A glutamate at the entrance to a loop rich in glycine and cysteine marked the centre of the binding site on the target, a bacterial 2Fe-2S ferredoxin-type domain-containing protein. Short helices flanked the loop, and the binder was an antibody Fv.

Target sequence: MPQVHWIMSNGDRVSDDVNDGTNLMDAAQMNGIPGVAGECGGCLSCATCHVYVDEAWLAACPPMDEVENAMLDIVIAPRQSGSRLSCQLIASAVLDGIVLHVPD

Starting binder: VH: EVQLVQSGAEVKKPGSSVKVSCKASGGSFSRYAVSWVRQAPGQGLEWMGGIVPILGLTNYAQKFQGRVTITADESTSTAYMELSSLRSEDTAVYYCARPTDGPDDNLIWGQGTLVTVSS VL: NFMLTQPHSVSESPGKTVTISCTRSSGDGNVPPGYWYQQRPGSAPTTVIYRFKERPSGVPDRFSGSIDSSSNSASLTISGLKTEDEADYYCQSNDLSKGLMVFGGGTKLTVL

The two are predicted to dock like this:
Amino acid sequence: MPQVHWIMSNGDRVSDDVNDGTNLMDAAQMNGIPGVAGECGGCLSCATCHVYVDEAWLAACPPMDEVENAMLDIVIAPRQSGSRLSCQLIASAVLDGIVLHVPD
Amino acid sequence: EVQLVQSGAEVKKPGSSVKVSCKASGGSFSRYAVSWVRQAPGQGLEWMGGIVPILGLTNYAQKFQGRVTITADESTSTAYMELSSLRSEDTAVYYCARPTDGPDDNLIWGQGTLVTVSS
Amino acid sequence: NFMLTQPHSVSESPGKTVTISCTRSSGDGNVPPGYWYQQRPGSAPTTVIYRFKERPSGVPDRFSGSIDSSSNSASLTISGLKTEDEADYYCQSNDLSKGLMVFGGGTKLTVL
Repeated sequence: MPQVHWIMSNGDRVSDDVNDGTNLMDAAQMNGIPGVAGECGGCLSCATCHVYVDEAWLAACPPMDEVENAMLDIVIAPRQSGSRLSCQLIASAVLDGIVLHVPD
Repeated sequence: EVQLVQSGAEVKKPGSSVKVSCKASGGSFSRYAVSWVRQAPGQGLEWMGGIVPILGLTNYAQKFQGRVTITADESTSTAYMELSSLRSEDTAVYYCARPTDGPDDNLIWGQGTLVTVSS
Repeated sequence: NFMLTQPHSVSESPGKTVTISCTRSSGDGNVPPGYWYQQRPGSAPTTVIYRFKERPSGVPDRFSGSIDSSSNSASLTISGLKTEDEADYYCQSNDLSKGLMVFGGGTKLTVL
């Protein structure tokens, strides 16, 4: 089970072992991470599942497709080079230990 | 708080089309996906599709591919759902829904629009 | 694709507790449904649970949501049942791989 780490803007840290194949938005919601929401009509409205992937983990993430890239331009928190929609990140061995910073 | 107000009930003949509107007020519009969900008499909720207004990005349920068109007008904060080639089975209440734009980012729903398809 | 299965109907007496189940069909790495809607006759649906267990403001705390990841299921529990709770209840989840919303078939709650 891949381990996932969330770092909140106030510095608090939450970690959980997440089943393979679980998207990291759902994992965050199951762990009560504030500011990671995903309820909406269709999965295309994940503007509230925005996270900053820690710099050490950027290369491990799959490439961003055109839809995710477009959605990241409309997120509430500022877009940065590590910005991803956590619904597009899937728990797997490649991401075991991933660190995600929750936007303010 | 955002509210969704839909256009009024319609009676249509088979083979025609219907266009239902959904106007948002009291909140942001363009960045939130608007979904369309229908409910046939005595049946459950069935998702038809949705749009992200600022991007014009649409997604449709496979069942409705080719018959449904969802659009949005940012200047009027209004989403539209058009269903073509109507059949009697399309008789339903059609709802729009979108997330709230507050700390309770759950779905809010329009009041529903009854579309009756009869000969 | 997955499906959400709910019992067709449930009934219980005022003051008692009812639990409505929602089971996601098999699939890889699955998360139980996180959303519940109430629909009273003649009305639009309203949210009673989001993000698995959160209640919107205005929803009484006698409504609670829970999940069981081992059975890929969610439950809506209504304690202190009132006649006004008589409604249809729908669970909902997202199929992120296809960009879809998926609703359960709905459960009619009768308060006798």

None of these binders was made or assayed; all structures and binding effects were computed. The prefixes H: and L: mark the binder's heavy and light chains, each numbered sequentially, and unprefixed residues belong to the target.

## Step 1: H:Leu57 and L:Gly29

For H:leucine 57 to isoleucine with L:glycine 29 to isoleucine, predicted binding was far lower than for the starting design, which remained the running best. In CDR-H2, H:Leu57 had rested on helical Val67, while in CDR-L1 the backbone of L:Gly29 had hydrogen-bonded to Thr22. The variant could not be placed reliably, leaving the cause unresolved.

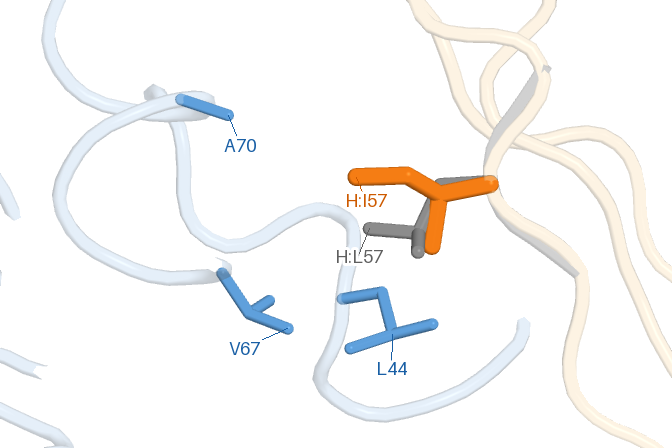
H:leucine 57 to isoleucine, overlaid on the earlier pose, with the old side chain gray, the new one orange and target residues Leu44, Val67 and Ala70 blue. The close-ups each come from a single predicted structure, whose polar contacts are dashed; the discussion ignores those that don't recur across predictions.

## Step 2: H:Leu55

Next to the running best, the H:leucine 55 to tyrosine variant was predicted to bind worse. This CDR-H2 leucine had lain against helical Ala70 and Met71. No dependable model showed what the tyrosine did instead.

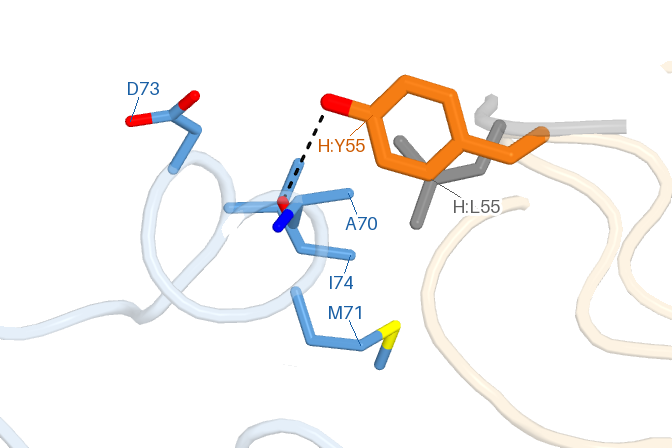
H:leucine 55 to tyrosine, beside Ala70, Met71, Asp73 and Ile74.

## Step 3: H:Arg31

Swapping H:arginine 31 to isoleucine likely left complex formation unaffected, and was not retained. The CDR-H1 arginine had grazed Ile74 and Ile76, whereas isoleucine settled on Ile74. Lost light-chain contacts with Thr22 and Met30 may have offset that nonpolar gain.

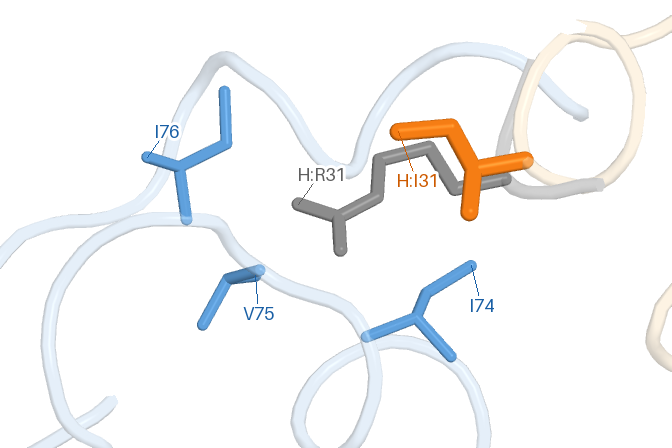
H:arginine 31 to isoleucine, near Ile74, Val75 and Ile76.

## Step 4: H:Gly102 and L:Leu96

With H:glycine 102 to aspartate and L:leucine 96 to tyrosine, the modelled binder held the target more firmly and became the running best. In CDR-L3, tyrosine preserved leucine's packing against Met25 and Cys87, sulfur-bearing partners that suit aromatic rings, and its backbone hydrogen-bonded to Gln88. Elsewhere H:Trp47 met Cys43, and L:Gly29 lost its bond to Thr22. Neither residue at H:102 made lasting contact, although the pairing prevented crediting tyrosine alone.

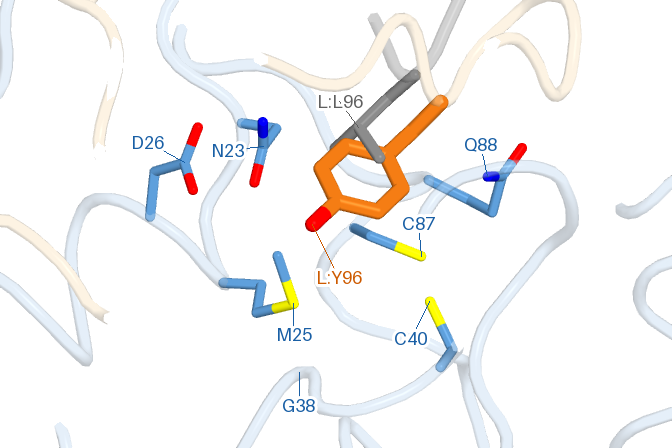
L:leucine 96 to tyrosine, near Asn23, Met25, Cys87 and Gln88.

## Step 5: H:Leu55 and L:Phe52

If given H:leucine 55 to phenylalanine and L:phenylalanine 52 to tryptophan, the running best was expected to bind less strongly. H:Phe55 kept Ala70 and Met71 and added Ile74, while L:Trp52 in CDR-L2 covered Asp26, Gln29 and Met30 as its predecessor had. These contacts did not explain the decline.

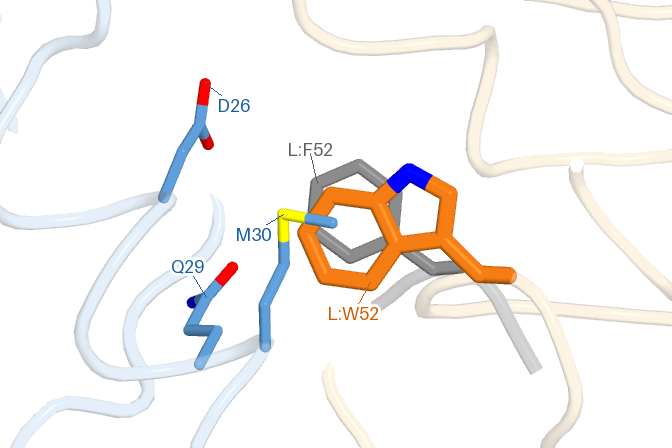
L:phenylalanine 52 to tryptophan, beside Asp26, Gln29 and Met30.

## Step 6: H:Asp104 and L:Phe52

When it came to H:aspartate 104 to serine with L:phenylalanine 52 to valine, predicted binding got far worse. No trustworthy pose emerged. H:Asp104 had lacked a regular partner, so removing the ring from Asp26, Gln29 and Met30 was the more plausible cause, though an unproven one.

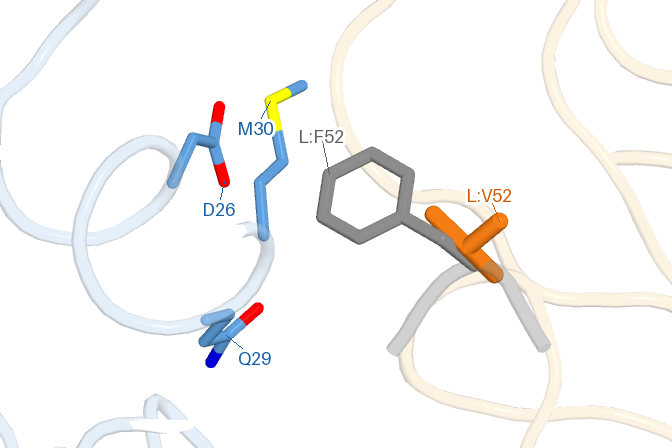
L:phenylalanine 52 to valine, overlaid on the earlier pose beside Asp26, Gln29 and Met30.

## Step 7: L:Val31

For L:valine 31 to serine, computed binding was higher, and the swap joined the running best. Valine had pressed against Thr22, Asp26 and Met30; serine instead hydrogen-bonded to Asp26. Its neighbour L:Asn30 gained bonds to the backbones of Asp20 and Gly21. A small hydroxyl side chain probably suited the carboxylate better and let CDR-L1 settle closer.

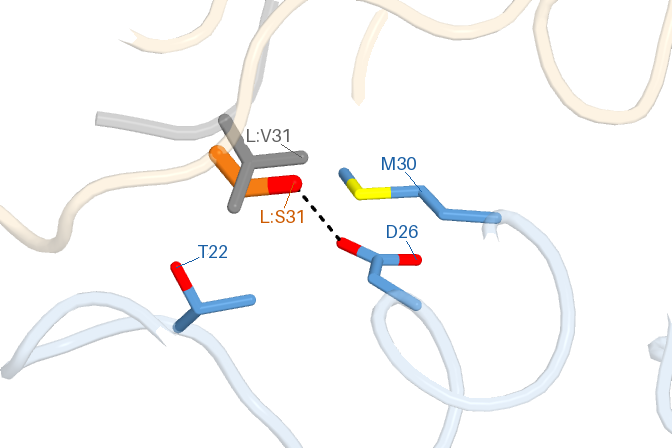
L:valine 31 to serine, near Thr22, Asp26 and Met30.

## Step 8: L:Phe52 and L:Gly99

Next to the running best, the variant with L:phenylalanine 52 to proline and L:glycine 99 to phenylalanine bound worse in the prediction. L:Gly99 had only skimmed the central loop, whereas L:Phe99 reached Cys43, Leu44, Val67 and Gln88. Proline, however, abandoned Asp26, Gln29 and Met30, and the binder shifted. Uncovering that helix may have outweighed the new packing.

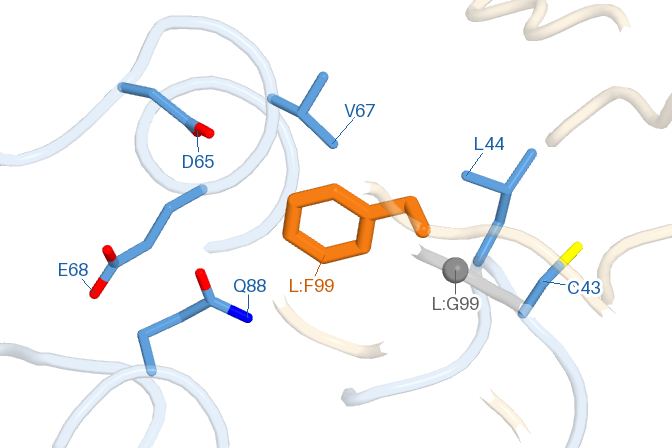
L:glycine 99 to phenylalanine, near Cys43, Leu44, Val67 and Gln88.

## Step 9: H:Val52 and H:Asp105

Together, H:valine 52 to isoleucine and H:aspartate 105 to glutamate likely made little difference to complex formation, and neither was kept. Isoleucine firmed up valine's glancing contacts with Leu44 and Met71. In CDR-H3, aspartate had lain against the like-charged Glu39, while the longer glutamate touched Ala37 and hydrogen-bonded to the backbones of Gly38 and Glu39. The added contacts brought no evident benefit.

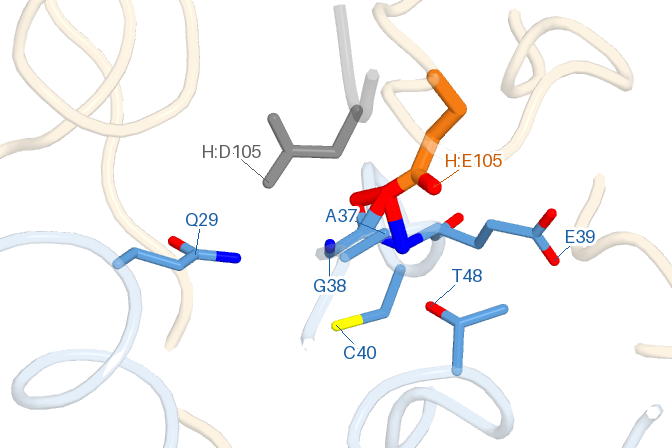
H:aspartate 105 to glutamate, beside Ala37, Gly38 and Glu39.

## Step 10: L:Pro32 and L:Arg51

With L:proline 32 to glutamate and L:arginine 51 to threonine, the modelled binder held the target less firmly. Glutamate kept proline's contact with Met30 and bonded through its backbone to Asp26. Threonine retained Gln29 but lost Ala37, and L:Asn30 released Asp20 and Gly21. Adding an acid and removing a base near an acidic surface may have been costly.

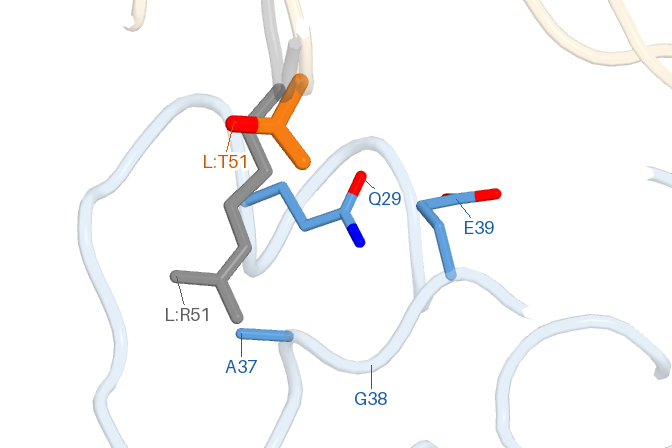
L:arginine 51 to threonine, near Gln29, Ala37, Gly38 and Glu39.

## Step 11: H:Asp105 and L:Ser31

If altered by H:aspartate 105 to threonine and L:serine 31 to threonine, the binder was expected to bind less strongly. H:Thr105 lost touch with Glu39. L:Thr31 preserved the Asp26 bond, but its neighbours gave up contacts with Gly21, Thr22 and Met30. The extra methyl group perhaps disturbed CDR-L1, although either swap could have been responsible.

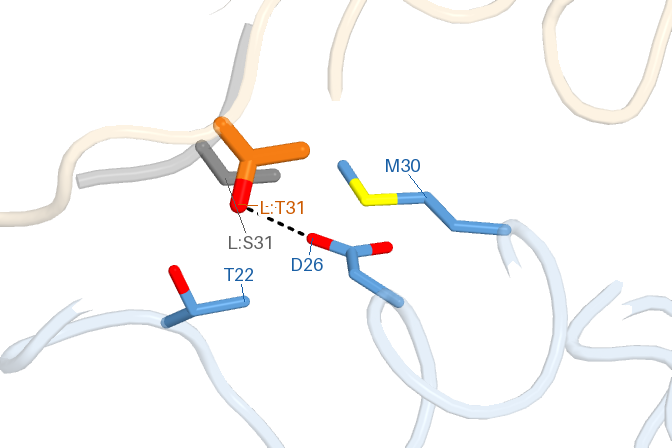
L:serine 31 to threonine, near Thr22, Asp26 and Met30.

## Step 12: H:Ile51 and L:Ser31

As for H:isoleucine 51 to valine with L:serine 31 to arginine, predicted binding got far worse. Position H:51 went from no stable contact to brushing Leu44. Arginine replaced serine's hydrogen bond with a salt bridge to Asp26, but L:Asn30 lost Asp20 and the heavy-chain contacts rearranged. Complementary charge apparently did not repay the cost of accommodating a long side chain.

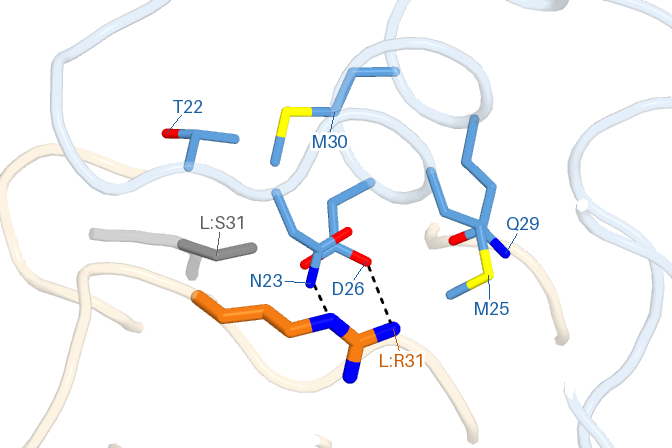
L:serine 31 to arginine, near Thr22, Asp26, Gln29 and Met30.

## Step 13: H:Tyr32 and L:Asn30

For H:tyrosine 32 to phenylalanine with L:asparagine 30 to glutamine, computed binding was lower. Neither ring at H:32 engaged the target consistently. Asparagine had bonded along Asp20, Gly21 and Thr22, whereas glutamine kept only the backbone pairing with Gly21, suggesting that its amide reached too far.

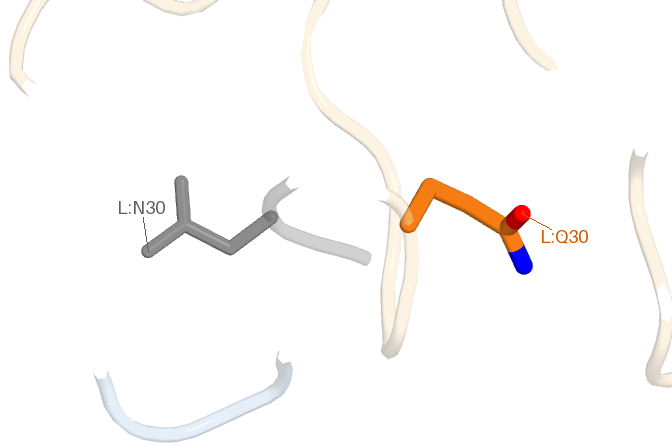
L:asparagine 30 to glutamine, with the old binder overlaid on the new pose and no target residue near enough to draw.

## Step 14: L:Ser31 and L:Asn94

Next to the running best, the variant with L:serine 31 to histidine and L:asparagine 94 to leucine was predicted to bind far worse. Histidine still hydrogen-bonded to Asp26, and leucine leaned on Gly42, which asparagine had scarcely reached. Yet L:Asn30 lost its bonds to Asp20 and Thr22, again hinting that bulk at L:31 unsettled the loop.

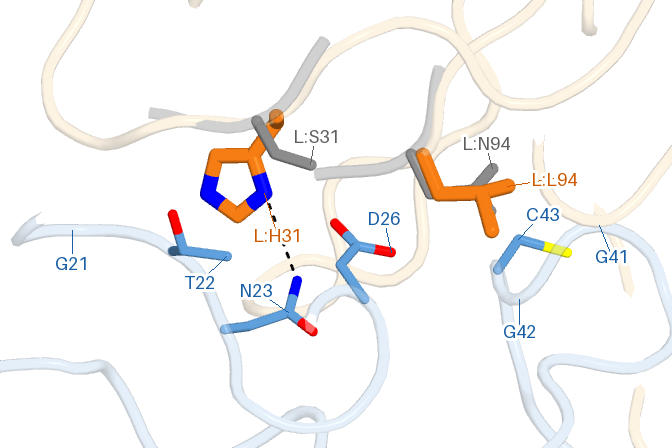
L:serine 31 to histidine and L:asparagine 94 to leucine, near Thr22, Asp26, Gly41 and Gly42.

## Step 15: H:Leu55

Swapping H:leucine 55 to tyrosine likely left complex formation unchanged in this background, and was not adopted. Tyrosine kept leucine's packing against Ala70, Met71 and Ile74 and hydrogen-bonded to the Ala70 backbone, while H:Leu57 lost Val67 and L:Tyr96 lost Gln88. The same swap had fared worse in step 2, so its effect seemed to depend on the surrounding interface.

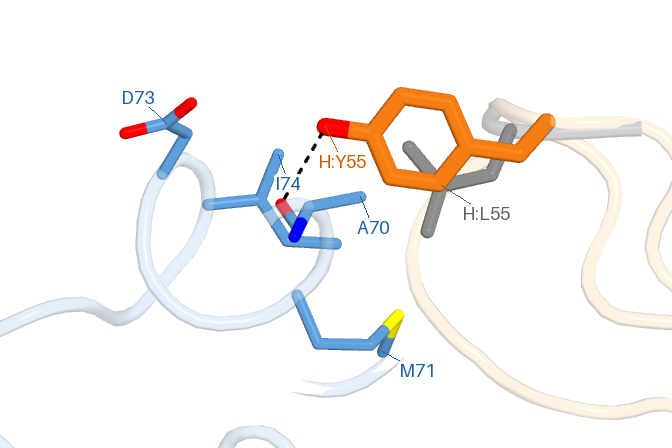
H:leucine 55 to tyrosine, beside Ala70, Met71, Asp73 and Ile74.

## Step 16: H:Asn59 and L:Met101

With H:asparagine 59 to isoleucine and L:methionine 101 to tyrosine, the modelled binder held the target far less firmly. Isoleucine lost asparagine's faint contacts with Cys43 and Leu44. Methionine had lain over Gly41 and Gly42, but tyrosine met Cys43 instead, and L:Asn30 lost Asp20. A flexible chain may have followed the exposed glycine backbone better than a rigid ring.

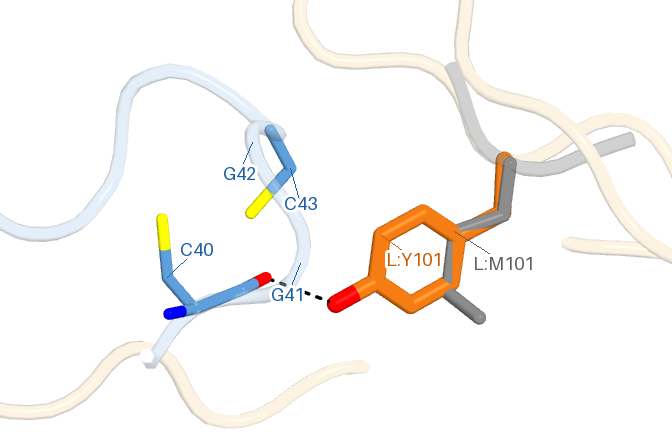
L:methionine 101 to tyrosine, beside Cys40, Gly41, Gly42 and Cys43.

## Step 17: H:Asn59 and L:Gly99

If given H:asparagine 59 to tryptophan and L:glycine 99 to tyrosine, the binder was expected to bind more strongly, and both swaps were kept. The old residues had merely skirted the central loop. Tryptophan now covered Cys43 and Val67, while tyrosine lay against Leu44 and Val67 and hydrogen-bonded to Asp65. L:Asn94 also gained a bond to the Gly42 backbone. The rings probably filled spare room between loop and helix, though their individual shares were unknown.

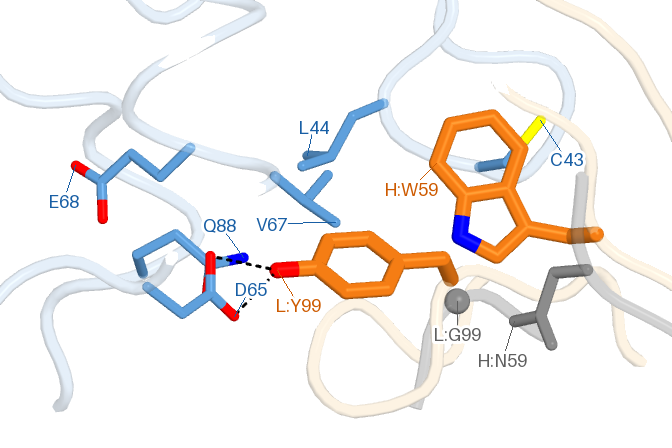
L:glycine 99 to tyrosine and H:asparagine 59 to tryptophan, near Cys43, Leu44, Asp65 and Val67.

## What the predictions favored

The best design overall combined the swaps of steps 4, 7 and 17. Its predicted binding was far better than that of the starting design, with moderate confidence in the modelled interface.

Final binder: VH: EVQLVQSGAEVKKPGSSVKVSCKASGGSFSRYAVSWVRQAPGQGLEWMGGIVPILGLTWYAQKFQGRVTITADESTSTAYMELSSLRSEDTAVYYCARPTDDPDDNLIWGQGTLVTVSS VL: NFMLTQPHSVSESPGKTVTISCTRSSGDGNSPPGYWYQQRPGSAPTTVIYRFKERPSGVPDRFSGSIDSSSNSASLTISGLKTEDEADYYCQSNDYSKYLMVFGGGTKLTVL

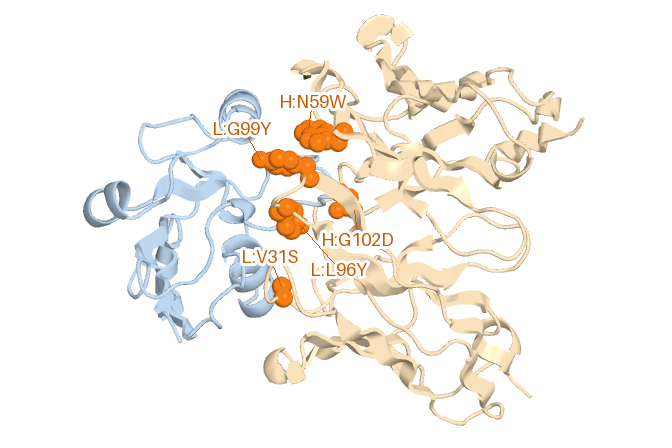
The final complex, with the target pale blue, the binder pale orange and side chains differing from the start as orange spheres.

The predictions favored aromatic cover on the target's nonpolar patches: L:Phe52 over Met30 and its helical neighbours, L:Tyr96 against Met25 and Cys87, and H:Trp59 with L:Tyr99 around Cys43, Leu44 and Val67. Aliphatic H:Leu55 sufficed against Ala70, Met71 and Ile74, and flexible L:Met101 suited the loop glycines. At the polar edge they preferred short hydrogen-bonding side chains, with L:Ser31 at Asp26 and L:Asn30 along Asp20 to Thr22.

The swaps to avoid, judged from paired changes, were anything larger than serine at L:31, a longer amide at L:30, a ring at L:101, replacement of L:Phe52, and a shift toward negative charge near Asp26. An added contact, even a salt bridge, was no assurance of better predicted binding, especially when neighbouring hydrogen bonds were lost.